# Shaping a nanobody interface against a BrnT family toxin

The target is a BrnT family toxin from Pseudomonadota bacteria, and the sequence used here may cover just one domain. The binding site lies mainly on its β-strands and their adjoining loops, where hydrophobic side chains sit among polar and charged ones.

Target sequence: MRVHFDPAKNERNVRNRGLSFELAAEFDFETALVYVDERRDYGETRYVALGLLDGRLHVLCFTEASDGIRVISFRKANSREVSRYAKVESSR

Starting nanobody (VHH) sequence: DVQLVESGGGLVQPGGSLRLSCAASGRISGILAMGWFRQAPGKEREFIGAITFTTGIRYYAVSEKGRFTISRDNSKNTLYLQMNSLRPEDTAVYYCAASQTGVLNRFSQGSAYWGQGTLVTVSS

Residues are numbered sequentially along each chain, not by an antibody convention. Structures and binding changes alike come from computer predictions, not laboratory measurements.

In the starting design, the binder's CDR2 loop hydrogen-bonds to target E64 through T52, T54 and T55, while I57 and Y59 cover a hydrophobic patch of target F29, V34, V36, Y47 and F62. In the framework, Y60 pairs its backbone with that of target V34 and V36, and F47 rests against V36. From CDR3, R106 and F107 meet the target loop carrying E38, R40 and D41.

Each variant is built on the incumbent, the best design so far, and compared with it. Replacements, all in the binder, carry forward only if the variant ranks better.

## CDR3 and the target surface from E38 to T45

R106Q ranks about the same as the starting design. Arginine lies against target E38 and hydrogen-bonds to its backbone, whereas glutamine finds no lasting contact. Elsewhere, binder R58 gains a bond to the backbone of target E30, and some packing on target V36 and D41 disappears. Although arginine suits an acidic neighbor, it seems dispensable here.

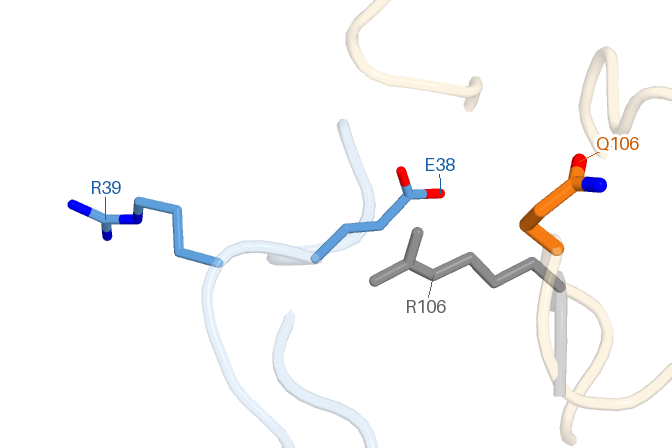
R106Q near target E38 and R39, with the old side chain in gray, the new one in orange and target residues in blue. These views use one predicted model apiece and draw its polar contacts as dashes; some don't hold up in repeat predictions, and the text doesn't count them.

V103S is predicted to boost binding, and this variant becomes the incumbent. Valine only grazes target T45, but serine packs against it and forms a hydrogen bond. A small hydroxyl-bearing side chain probably suits this polar spot better than a branched hydrocarbon. The gain comes even though binder T54 loses its bond to target E64.

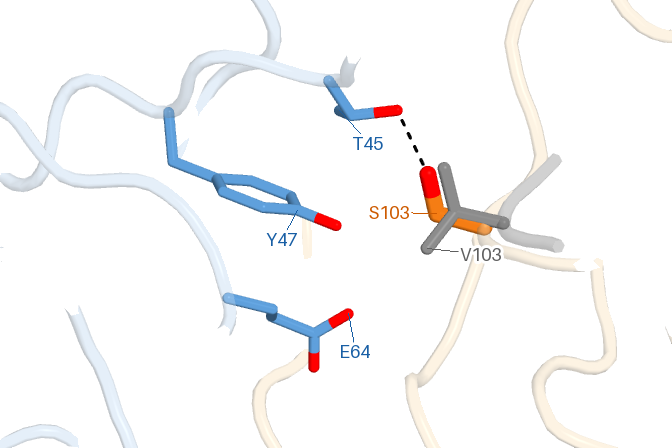
V103S beside target T45, Y47 and E64.

T55L+S103L+R106Y+F107I ranks far worse. In the incumbent, T55 hydrogen-bonds to target E64, S103 to T45 and R106 to E38, while F107 lies across the charged loop. The variant cannot be placed reliably on the target, so its contacts are unknown. Removing several polar partners at once is a plausible cause, but this result alone cannot apportion the blame.

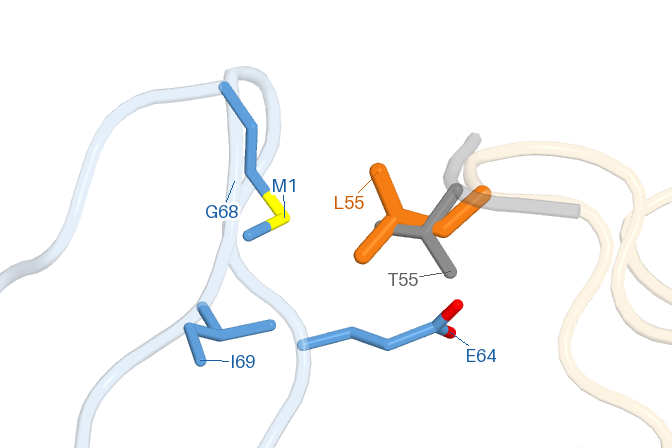
T55L with target M1, E64, G68 and I69.

With F107R, predicted affinity is essentially unchanged. The phenyl ring packs against target E38, R40 and D41; arginine still touches E38 and hydrogen-bonds to the backbone of E38 and R40. Binder N105 gains contact with target V36, but F47 loses its packing there, Y60 its bond to V36, and R106 its bond to the E38 backbone. The gains and losses may roughly cancel.

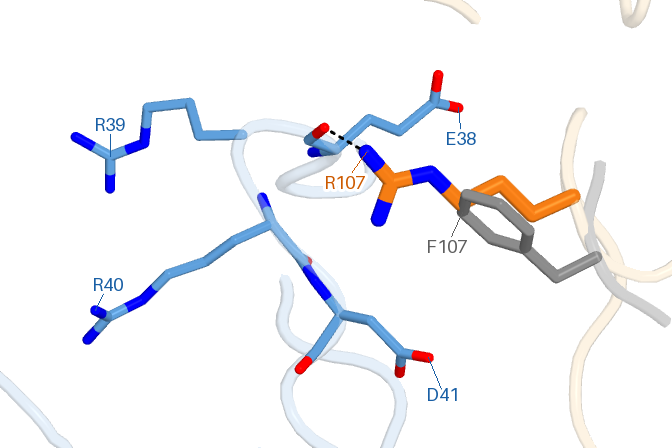
F107R alongside target E38, R39, R40 and D41.

Predicted affinity is lower for S103N. Asparagine keeps the hydrogen bond to target T45 but no longer packs against it. The same F47, Y60 and R106 contacts disappear from the binder as with F107R, where the rank holds, so those losses are an unlikely explanation by themselves. The larger amide may simply fit less well beside T45.

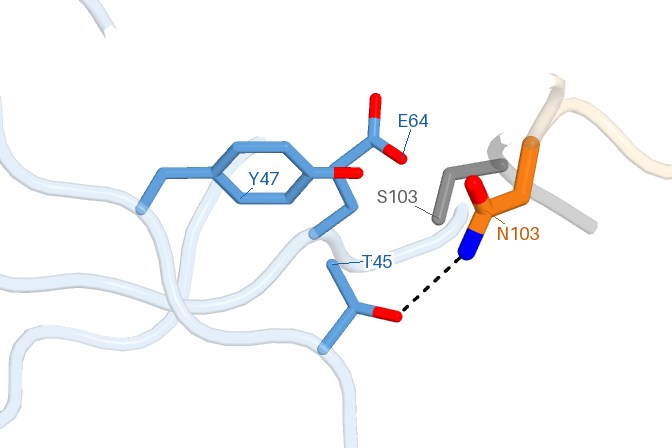
S103N near target T45, Y47 and E64.

N105Y leaves the ranking about where it is. Asparagine hydrogen-bonds to target T45, while tyrosine spreads over V36, E38 and T45 and bonds to E38. In exchange, binder F47 and S103 lose packing, and T55 loses its bond to target E64. A residue can cover more surface without improving the interface as a whole.

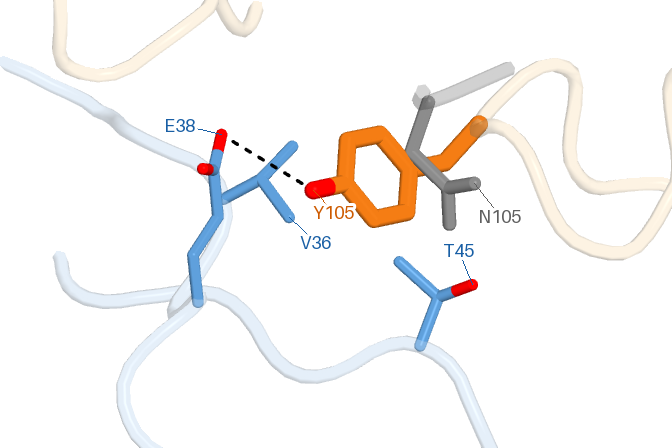
N105Y with target V36, E38 and T45.

F107G is predicted to have little effect on binding. Removing the ring ends this position's steady contact with the target loop, and binder F47, Y60 and S103 also give up contacts. Salt bridges appear between binder R58 and target E30 and between binder R106 and target E38. These may compensate, or the ring may contribute little on such a charged surface.

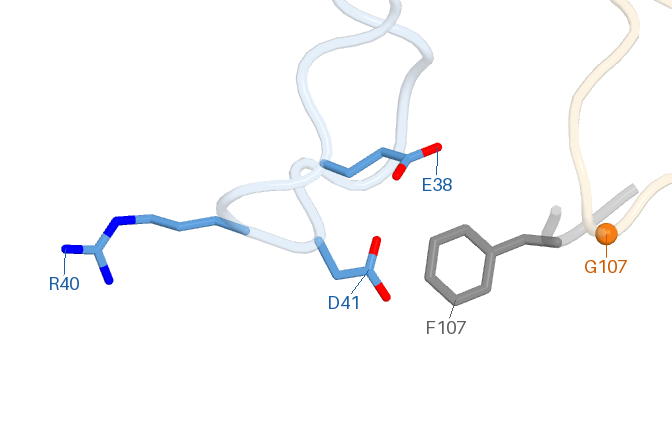
F107G next to target E38, R40 and D41.

## CDR2, target E64 and the hydrophobic patch

R58A ranks about level with the incumbent, which still carries only V103S. Arginine brushes target E30 and V34, and alanine brushes only V34. Binder T55 also loses its bond to target E64 and its contact with G68. The long, charged side chain appears to add little at position 58.

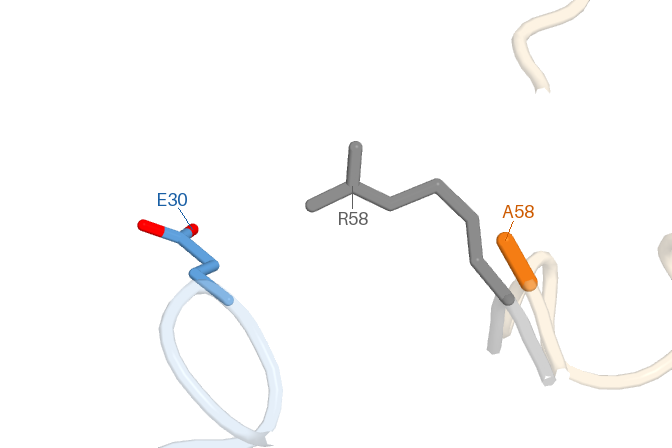
R58A and target E30.

T54N makes no appreciable difference to predicted affinity. Threonine sits at the fringe of target E64, A65 and S66, whereas asparagine hydrogen-bonds to the backbone of A65 and S66. Meanwhile, binder S103 stops packing against target T45. Polar groups must shed water to pair up, which may be why the new bonds bring no net benefit.

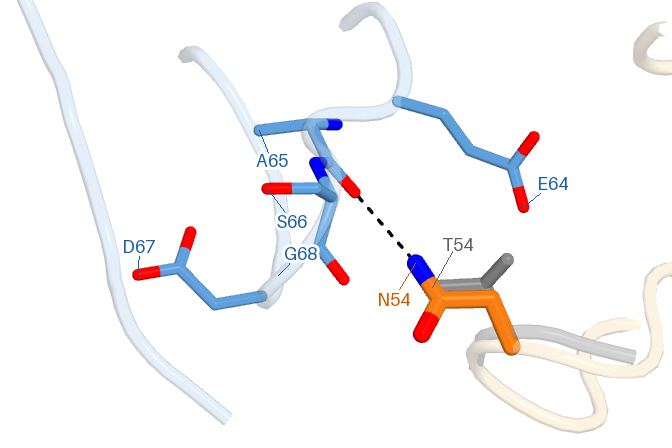
T54N beside the target stretch from E64 to G68.

I57L ranks better and joins V103S in the incumbent. Isoleucine contacts target F29, V34 and F62; leucine keeps V34 and F62 and trades F29 for Y47. The two side chains are equal in size but branch at different carbons, so the gain probably reflects a better match of shape. Elsewhere, the backbone of binder G66 gains a bond to target S91, and binder T55 leaves target G68.

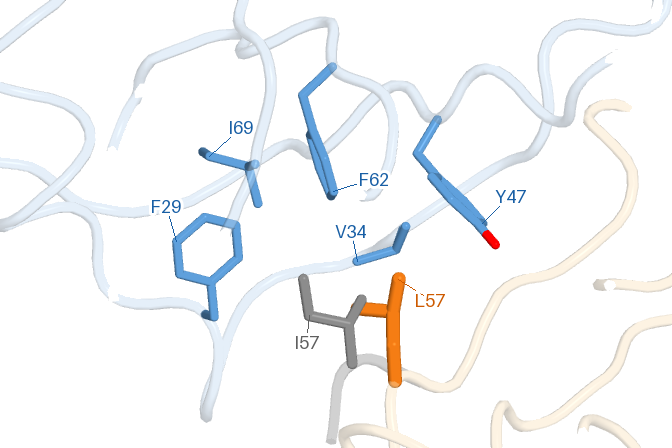
I57L among target F29, V34, Y47, F62 and I69.

L57Y is predicted to diminish binding sharply. Tyrosine touches target F29 and F62 but gives up leucine's contacts with V34 and Y47. An aromatic patch does not always welcome another ring: this one may be too bulky and rigid, and its hydroxyl could be costly to bury.

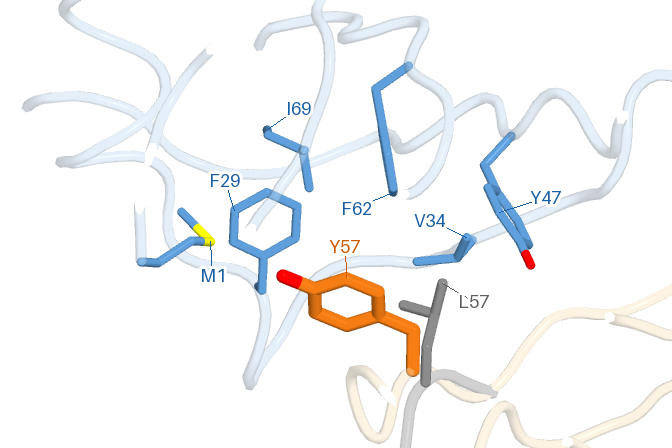
L57Y with target residues including F29, V34, Y47 and F62.

## The polar sites around target T45 and E64

Predicted affinity is far lower with S103M. Serine both packs against target T45 and hydrogen-bonds to it, while the methionine variant yields no trustworthy arrangement of the complex. Methionine is much longer and lacks a hydroxyl, so crowding and a missing polar partner are reasonable suspects.

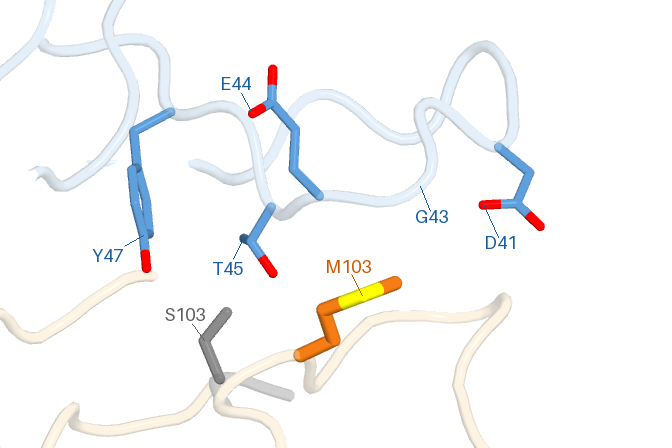
S103M near target D41, G43, E44, T45 and Y47.

S103L also ranks far worse. Serine's close fit to target T45 again gives way to a complex too uncertain to interpret. Leucine, like methionine, is probably too large and nonpolar for this spot. The replacement could account for the fall of T55L+S103L+R106Y+F107I, though that does not show the others in that set to be harmless.

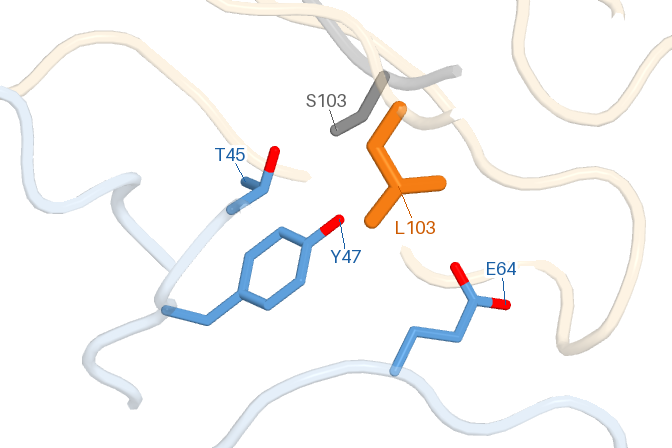
S103L with target T45, Y47 and E64.

For T55Y, the ranking hardly moves. Threonine's bond to target E64 is exchanged for bonds to the backbone of S66, D67 and G68, with packing against the latter two. Binder S103 gains a bond to target Y47, while binder Y60 loses contact with target Y35 and binder G66 with target S91. Position 55 seems to have room for a ring without profiting from it.

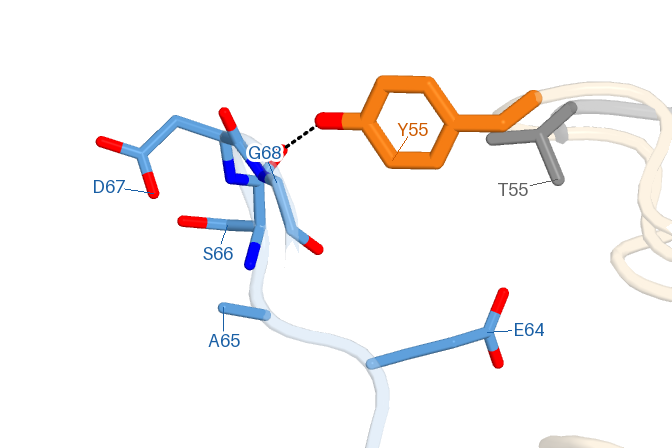
T55Y along target residues E64 to G68.

## Across CDR2 and CDR3

T52S+R58Y+F107R+S108N ranks far better, and all four replacements enter the incumbent. S52 hydrogen-bonds to target E64, which threonine by this stage only skims. Y58, like the arginine before it, makes glancing contact with target V34. R107 bonds to the backbone of target E38 and keeps only the D41 part of phenylalanine's packing. N108 just reaches target T45, where serine has no stable contact.

The neighbors adjust too. Binder T54 and T55 settle against target E64, L57 moves from target V34 and Y47 to F29, and G66 loses its bond to target S91. A closer fit around E64 may contribute, but no single replacement can take the credit. Only F107R has been tested alone, with little effect on an earlier incumbent.

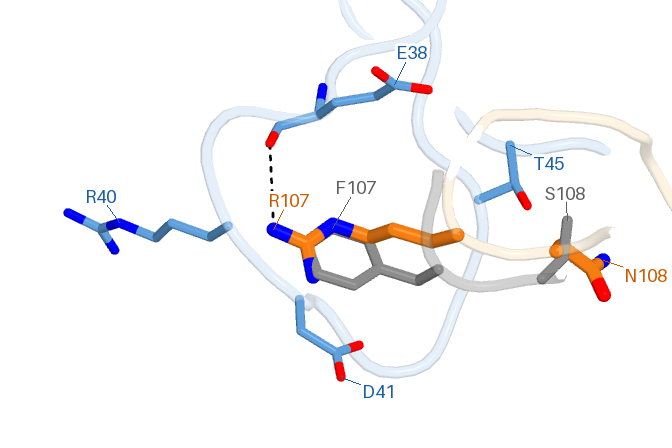
F107R and S108N with target E38, R40, D41 and T45.

S103T is predicted to diminish binding. Threonine preserves the hydrogen bond to target T45 but loses serine's packing. Binder N108 gains a bond to T45, and binder T54 no longer rests on target E64. Since threonine differs from serine by only a methyl group, the result suggests that size and branching matter here even when the hydroxyl remains.

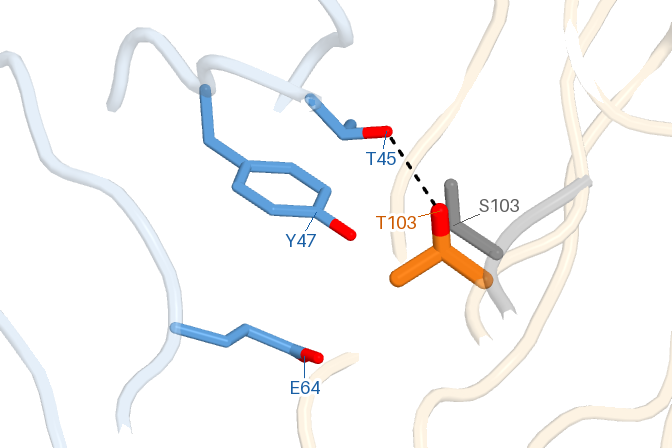
S103T beside target T45, Y47 and E64.

With Y58I, predicted affinity is lower. Both side chains make only marginal contact with target V34, so their direct contacts do not explain the drop. As with S103T, binder N108 gains a bond to target T45 and binder T54 loses its packing on target E64. Tyrosine may help indirectly by supporting the shape of CDR2.

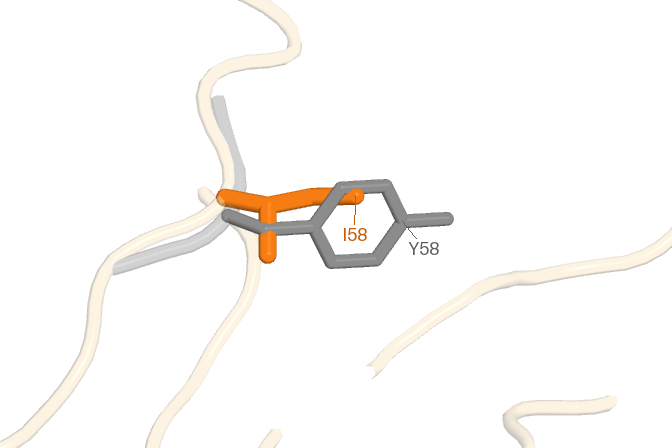
Y58I, with no target residue near enough to be drawn.

## The interface as a whole

The best design overall is T52S+I57L+R58Y+V103S+F107R+S108N. It ranks far better than the start, and its interface is predicted with confidence.

Final sequence: DVQLVESGGGLVQPGGSLRLSCAASGRISGILAMGWFRQAPGKEREFIGAISFTTGLYYYAVSEKGRFTISRDNSKNTLYLQMNSLRPEDTAVYYCAASQTGSLNRRNQGSAYWGQGTLVTVSS

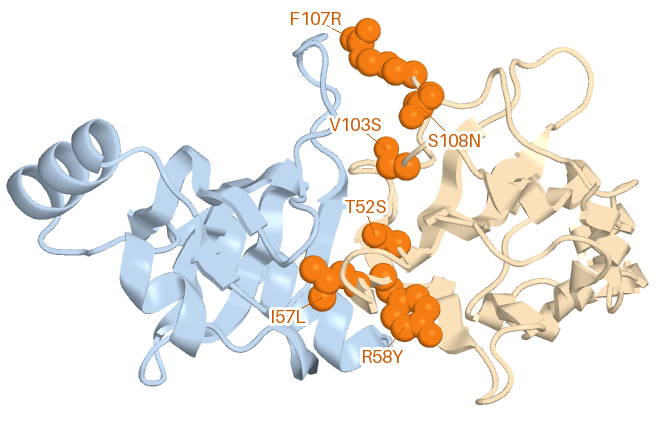
The final complex, with the target in pale blue, the binder in pale orange and side chains that differ from the start as orange spheres.

The predictions favor a binder that pairs with the target's strand and fits compact side chains beside it. In the final model, binder Y60 bonds backbone to backbone with target V34 and V36, flanked by packing from binder F47 and Y59, although no variant tests these residues. The small hydroxyl-bearing binder residues S52, T54 and T55 gather around target E64, while R106 and R107 face the acidic E38 and D41.

Binder positions 54, 55, 105, 106 and 107 tolerate the single replacements tried, and new contacts there do not by themselves raise predicted affinity. S52, Y58, R107 and N108 are favored as a set, with tyrosine preferred to isoleucine at 58.

The clearest preferences lie at binder positions 57 and 103. Against the hydrophobic patch around target F62, the predictions favor a medium-sized aliphatic side chain at 57, leucine over isoleucine, and strongly disfavor tyrosine. Beside target T45, they favor a small, unbranched hydrogen-bonding side chain at 103, namely serine. Valine, threonine and asparagine all rank worse there, and bulky, nonpolar leucine and methionine are the residues most to avoid.